# Design review: a nanobody against a Ligilactobacillus GT2 glycosyltransferase

## The starting design and its site

The starting design was a nanobody (VHH) modelled against a GT2 family glycosyltransferase from Ligilactobacillus, or possibly one domain of it.

Target sequence: MVKVSIGVPVYNVEVYLRECLDSIMNQTFKDFEVIMVDNGSTDNSFNICQEYVARDKRFKLIHQENKGLAGARNTCLKYMHSEYTTWIDSDDVVNNNYLERLLTVQAETGADIVKY

Starting nanobody: QVQLVESGGGLVQPGGSLRLSCAASGRPLSPEYIDVAAWFRQAPGQGLEAVATIILSSGETYYADSVKGRFTISRDNSKNTLYLQMNSLRAEDTAVYYCAAQVRGRLVLDYWGQGTLVTVSS

In silico complex, binder last:
């Protein structure tokens, strides 16, 4: 079981998605999984997600009909079973030490990692 | 589980057509067992590119921008085979083509064929 589960809801973000997923893939902390939920995208977002699944075993993908952001998050939660969870928006980019910093804060405070 | 075998690759001139086949065995290519089937390609010195994907339960298809309008993914349930029809081929389509499948209840592409080489050259 990996240390951190990262939820990434995806809907029509082809312009931003590669930068987001690259920033996750290149994290200095390595013991994580990514649960991507394609929420019925009509652009190239689903194919982009598939490329990351093919390149890196830590990336996992579910496709579903659009159920709003809450529906996509609920689907992610069904598969997020790690000790810590966090969310990354599919149109954001995170620094390469993002997970290390989150886990350092958790270790000092005892808080679960829920979101950034 | 499921075994995938590609065929139909070869040498073709620019502007030509090829149809790739991916014969499945062990389990049917059906929504009861397979969620997603896809074609990937890898050109020399490049990473894997997702070329075409079909979601078996809905029939929805997705294509890389580089192949839209030229390539068509399809399947024939009676032959348990996935196809990639490639028209208007270009030199940049030269690659090893792989079919892949995601078994229902799995979140990754667990099953891959060995690949078939397509060379587009005059």

Residues are numbered sequentially along each chain, without an antibody numbering scheme. Every structure and effect described here came from computer prediction, and none was measured.

The nanobody sat across a target helix and its neighbouring strand. CDR2 gathered around target Phe46 and His63, while framework residues Phe40, Ala50 and Trp112 together covered target Asn47, Gln50, Glu51 and Ala54. CDR3 met target Val53 and hydrogen-bonded to the strand backbone at Leu61. Each step modified the best design so far, called the parent.

## CDR3 along the helix and strand

Step 1 was Leu107Ile. The binder's leucine had rested against target Lys60, Ile62 and Tyr79, sharing a backbone hydrogen bond with Leu61. Carrying isoleucine, the binder was predicted to bind less well than the parent. It could not be placed reliably on the target, so any explanation is tentative, but branching next to the backbone may have disturbed the fit against the strand.

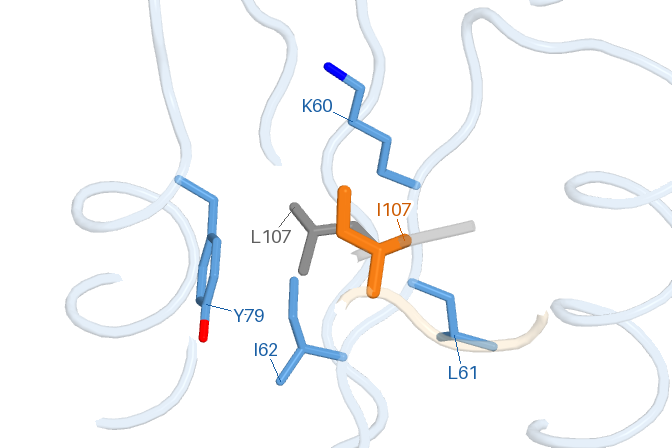
Leu107Ile, with the old side chain gray, the new one orange, and target Lys60, Leu61, Ile62 and Tyr79 blue. The close-ups each come from a single predicted structure, whose polar contacts are dashed; the text counts only contacts that most of the models share.

Step 2, Leu109Phe, replaced a leucine that touched Val53 on the target helix. The variant was expected to bind worse. No dependable binding geometry emerged, and a rigid ring may have suited this spot less well than leucine.

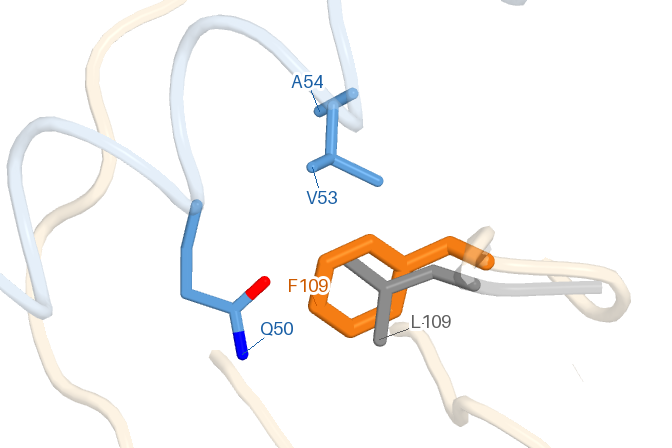
Leu109Phe beside target Gln50, Val53 and Ala54.

Step 3 combined Val108Ile and Leu109His, both at positions contacting target Val53. Introduced into the parent, the pair produced a loss in predicted binding. The binder's placement became uncertain, and neither the added bulk at 108 nor the polar ring at 109 could be singled out.

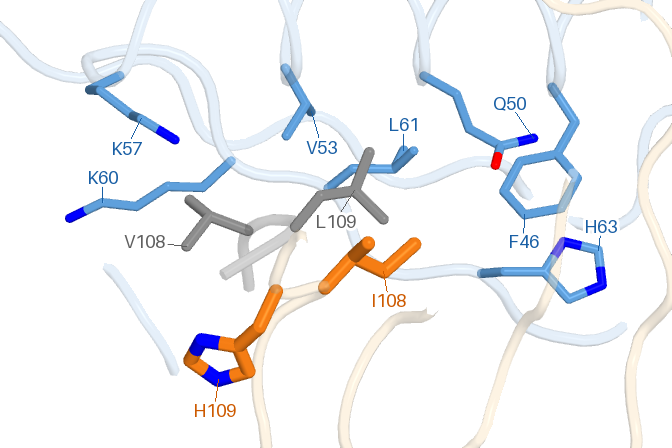
Val108Ile and Leu109His among target residues including Gln50, Val53 and Lys60.

Step 4, Leu109Val, shortened the side chain lying against target Val53. Computed affinity stood below the parent's, and the complex was poorly defined. Valine is also hydrophobic, which suggested that leucine's reach or shape mattered.

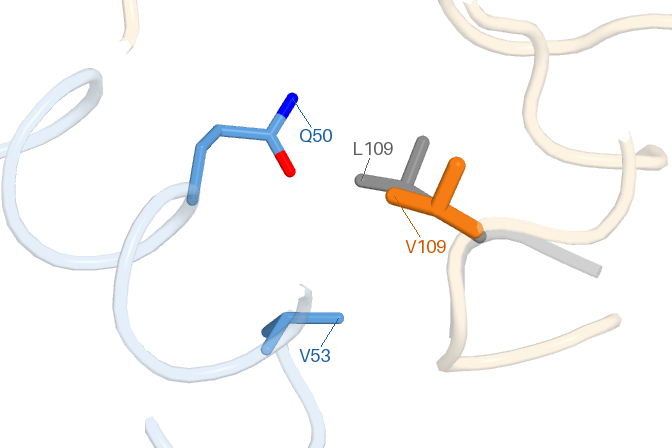
Leu109Val near target Gln50 and Val53.

Step 5, Val108Leu, lengthened the other binder residue touching target Val53. Benchmarked against the parent, it ranked lower for predicted binding. There was no trustworthy pose to inspect, though limited room at this position was one possible cause.

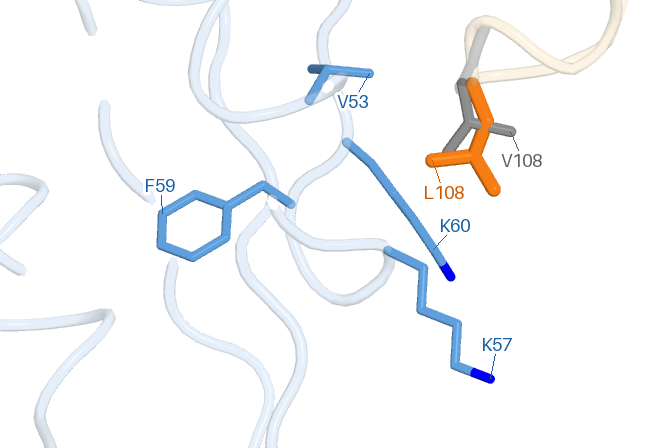
Val108Leu with target Val53, Lys57, Phe59 and Lys60.

## The three CDR loops

Step 6 paired Ile55Leu, at a CDR2 contact with target Phe46 and His63, with Leu109Val, at the contact with target Val53. With both substitutions, modelled binding was impaired and the docking was uncertain. Leu109Val had already been unfavorable alone, so this said little about leucine at 55.

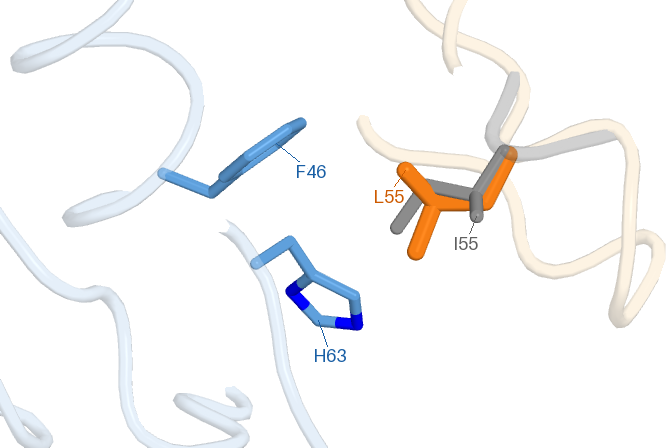
Ile55Leu laid onto the earlier design's pose, beside target Phe46 and His63.

Step 7 made Pro28Thr in CDR1 and Arg104Lys in CDR3, where neither original residue had a consistent target contact. The variant was predicted to bind about as well as the parent and was not kept. The new residues also made no lasting contact, consistent with the neutral result. Elsewhere, binder Leu109 picked up target Ala54, while binder Val108 let go of target Val53.

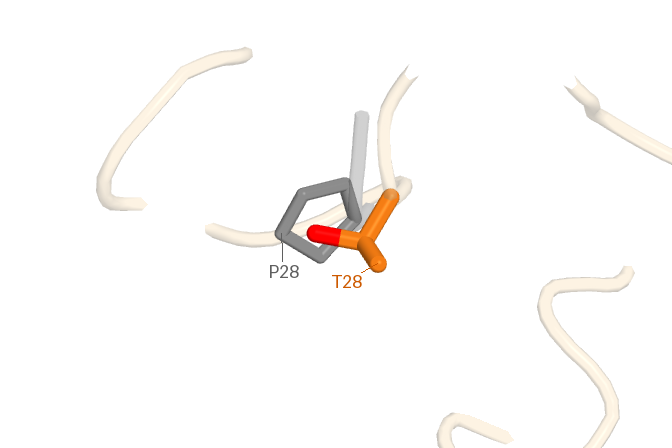
Pro28Thr, with no target residue close enough to be drawn.

Step 8 joined Ile55Leu to Leu107Glu. The isoleucine had met target Phe46 and His63, and the leucine had met target Lys60, Leu61, Ile62 and Tyr79. Together the substitutions produced a computed loss in binding and left no credible pose. Glutamate might seem a partner for target Lys60, but a charged group was probably a poor replacement for hydrophobic packing. Its effect was not isolated, and the starting design remained the parent.

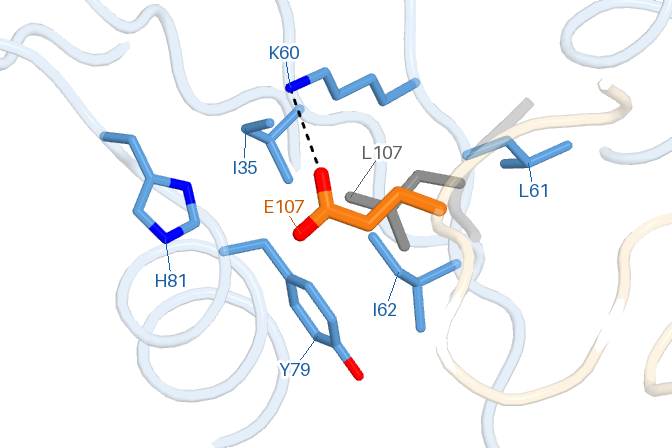
Leu107Glu among target residues including Lys60, Leu61, Ile62 and Tyr79.

Step 9 made Glu60Arg in CDR2 and Val103Glu in CDR3. Binder Glu60 had hydrogen-bonded to target His63, while Val103 had no regular partner on the target. Predicted affinity stood far above the parent's, and this variant became the new parent. Arg60 formed a salt bridge with target Glu65, and binder Glu103 made no persistent contact. Removing a negative charge near target Glu65 may have helped, but that could not be separated from the salt bridge or from an indirect effect of Glu103 on CDR3.

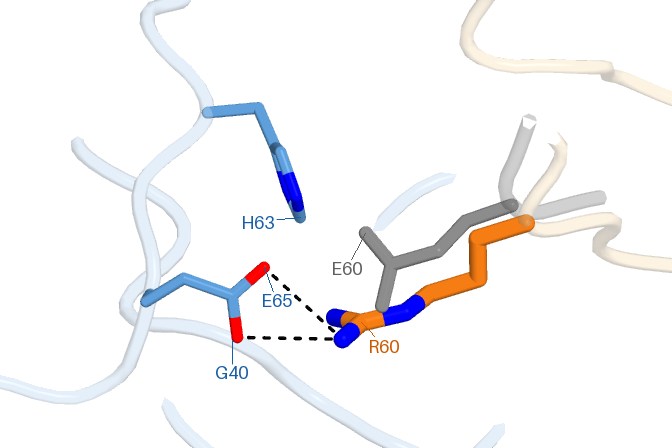
Glu60Arg with target Gly40, His63 and Glu65.

Step 10, Leu109Lys, changed a leucine that now covered both target Val53 and Ala54. Against the new parent, the variant ranked far lower for predicted binding and could not be positioned with confidence. Burying a charge against these nonpolar side chains would be costly, which plausibly explained the loss.

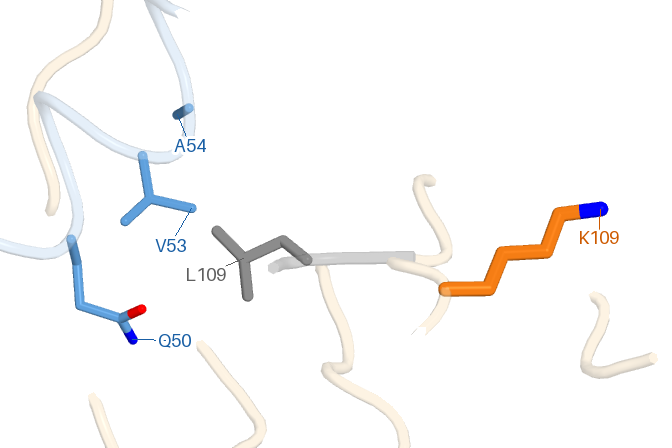
Leu109Lys laid onto the earlier design's pose, near target Gln50, Val53 and Ala54.

Step 11 combined Ile55Asn and Leu107Glu. In this parent, Ile55 touched target His63, and Leu107 still lay against target Tyr79 and the strand from Lys60 to Ile62. Carrying both, the binder was greatly impaired in modelled binding. No reliable arrangement was found. Making two hydrophobic contacts polar was a likely cause, although the share of each was unknown.

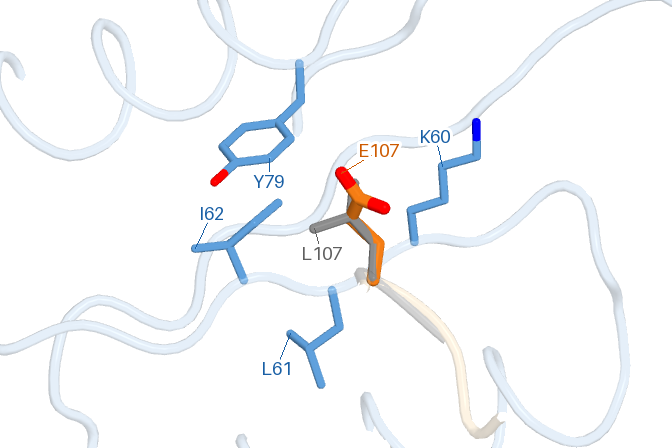
Leu107Glu beside target Lys60, Leu61, Ile62 and Tyr79.

## Around target Phe46 and Gln50

Step 12 made Val36Asn, at a CDR1 contact with target Phe46, and Arg60Gln, at the salt bridge to target Glu65. The variant was predicted to bind better, and both substitutions were carried forward. Asn36 stayed against Phe46 and added a hydrogen bond to target Gln50, which binder Leu109 now touched too. Gln60 had no consistent contact. The asparagine's ability to pack and hydrogen-bond at once offered a plausible reason for the gain, which came despite the missing salt bridge.

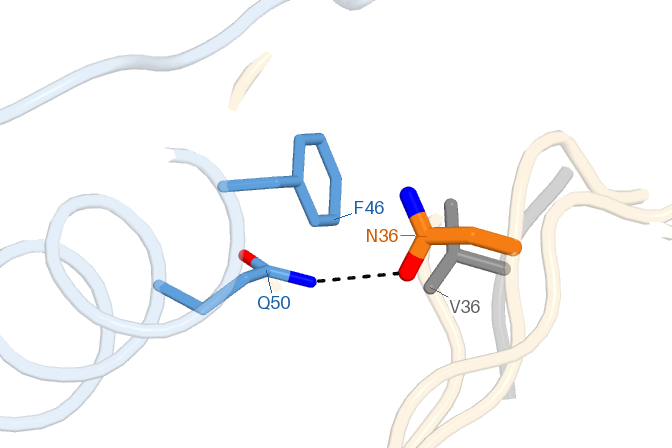
Val36Asn with target Phe46 and Gln50.

Step 13 made Leu107Pro and Leu109Pro. The first leucine had engaged the target strand and Tyr79, and the second had covered target Gln50, Val53 and Ala54. Introduced into the parent, the prolines reduced predicted binding. Pro107 kept target Lys60, Tyr79 and the backbone bond to Leu61 but lost Ile62, while Pro109 only grazed Val53.

Target Gln50 also lost its contacts with binder Asn36 and Phe40. Binder Leu48 exchanged a backbone hydrogen bond to target Arg55 for packing against Ala54, and binder Asp35 engaged target His63. These additions apparently did not make up for the reach of the leucines.

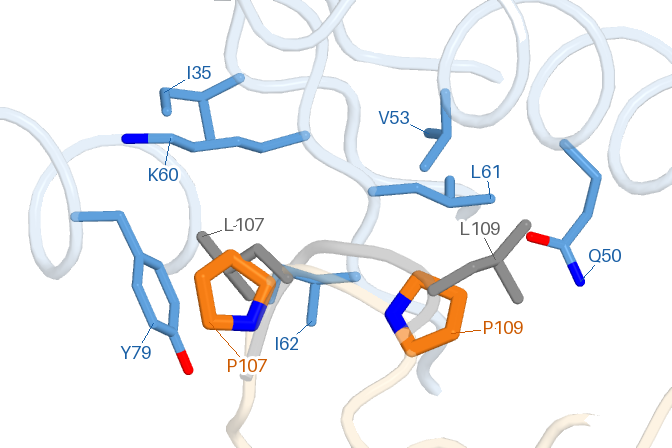
Leu107Pro and Leu109Pro among target residues including Gln50, Val53, Lys60, Ile62 and Tyr79.

Step 14 paired Tyr62His with Gln102Ser. Binder Tyr62 had leaned on target Phe46 and hydrogen-bonded to the backbone of Ser41, while binder Gln102 had bonded to the backbone of target Leu61. Expected affinity fell below the parent's. His62 still touched Phe46, but both hydrogen bonds disappeared, probably because the shorter side chains could not reach.

Binder Asn36 also lost target Phe46, and binder Thr53 lost its bond to target Asn47. New hydrogen bonds, from binder Gln60 to target His63 and from the binder Tyr63 backbone to Asn47, did not appear to compensate.

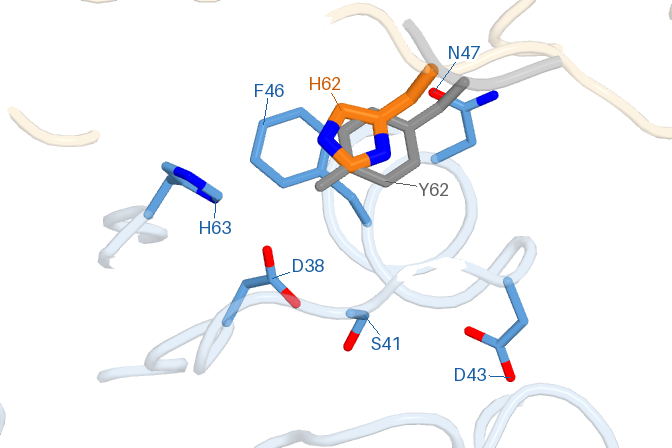
Tyr62His among target residues including Ser41, Phe46 and Asn47.

## Along the target strand and its adjoining loops

Step 15, Gln60Arg, restored arginine where the glutamine had no stable target contact. Benchmarked against the parent, it ranked about equally for predicted binding, so Gln60 stayed. The arginine only brushed target Gly40, Ser41, Thr42 and Glu65. A positive charge therefore seemed unnecessary in this background. The variant also differed from the step 9 design only by Val36Asn, which pointed to that substitution as the source of the gain in step 12.

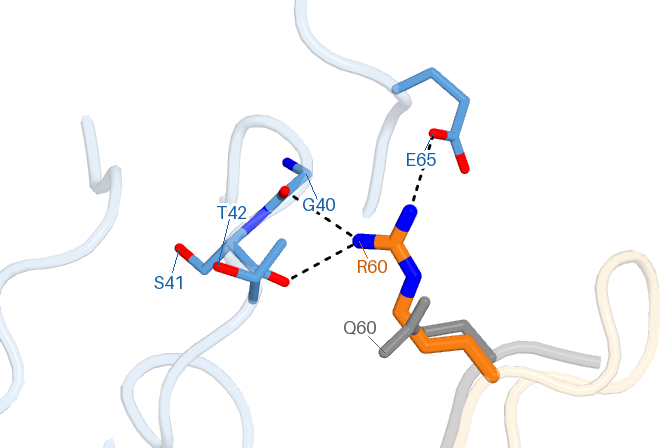
Gln60Arg near target Gly40, Ser41, Thr42 and Glu65.

Step 16 made Asp35Phe and Ile55Trp. Binder Asp35 had lightly touched target His63, and Ile55 had sat against target Phe46 and His63. With both aromatics, the binder was predicted to bind far worse. Each ring contacted both target residues, but binder Asn36 lost Phe46, Gln102 lost its bond to target Leu61, and Leu109 lost target Gln50. Binder Leu48 gained target Ala54, while binder Glu49 came near the like charge of target Glu51. The combined bulk may have levered the interface out of position.

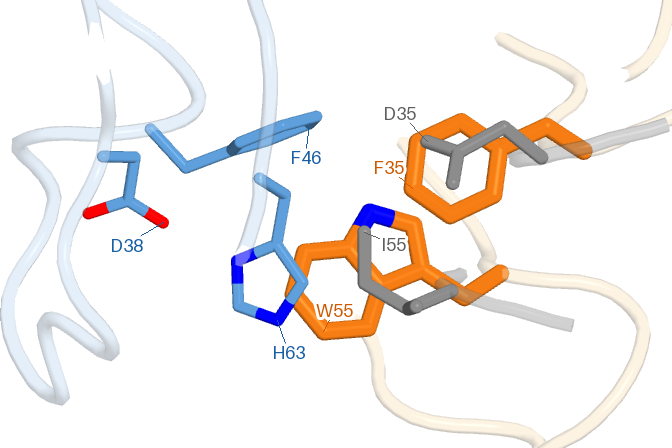
Ile55Trp and Asp35Phe with target Asp38, Phe46 and His63.

Step 17, Arg106Ser, replaced a CDR3 arginine that made only glancing contact with target Leu61. The variant was predicted to bind better and was kept. Serine merely skimmed target Leu61 and Ile62, so the contacts did not explain the gain.

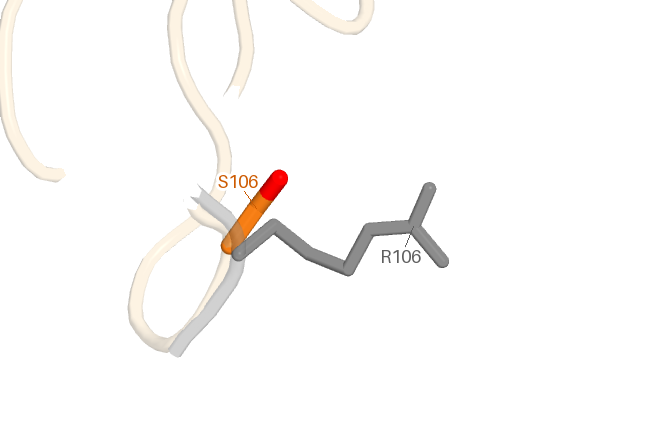
Arg106Ser, with no target residue near enough to be drawn.

## The interface as a whole

The step 17 variant was the best of the series and ranked far above the start in predicted binding. It carried Val36Asn, Glu60Gln, Val103Glu and Arg106Ser.

Final nanobody: QVQLVESGGGLVQPGGSLRLSCAASGRPLSPEYIDNAAWFRQAPGQGLEAVATIILSSGQTYYADSVKGRFTISRDNSKNTLYLQMNSLRAEDTAVYYCAAQERGSLVLDYWGQGTLVTVSS

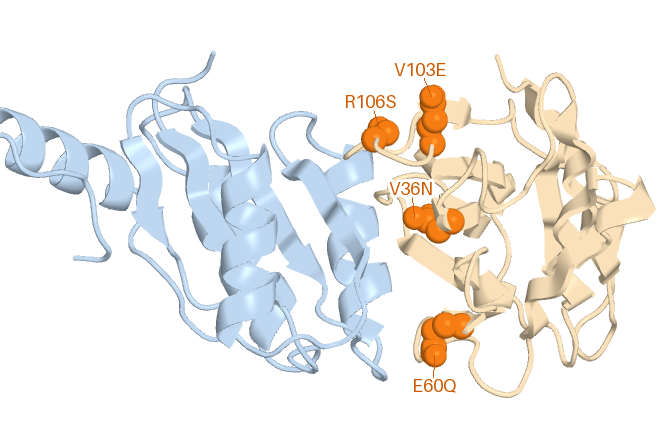
The final complex, with the target pale blue, the binder pale orange, and side chains that differ from the start as orange spheres.

The predictions favored a closely fitted hydrophobic CDR3: leucine at binder 107 against target Lys60, Ile62 and Tyr79, valine at 108 against target Val53, and leucine at 109 across target Gln50, Val53 and Ala54. Every variant altering these residues ranked lower, even with conservative substitutions. The framework contacts from binder Phe40, Ala50 and Trp112 persisted, but these positions were never varied.

Around target Phe46, the favored binder residues were Ile55, Asn36 with its hydrogen bond to target Gln50, and Tyr62, which, like Gln102, was long enough to bond to the target backbone. Support for positions 55, 62 and 102 came only from paired substitutions. Binder position 60 accepted glutamine or arginine, serine was preferred to arginine at 106, and the contribution of Glu103 remained unresolved. The predictions argued against charges or prolines in place of the CDR3 leucines, against shortening Tyr62 and Gln102 together, and against placing large aromatics at both 35 and 55.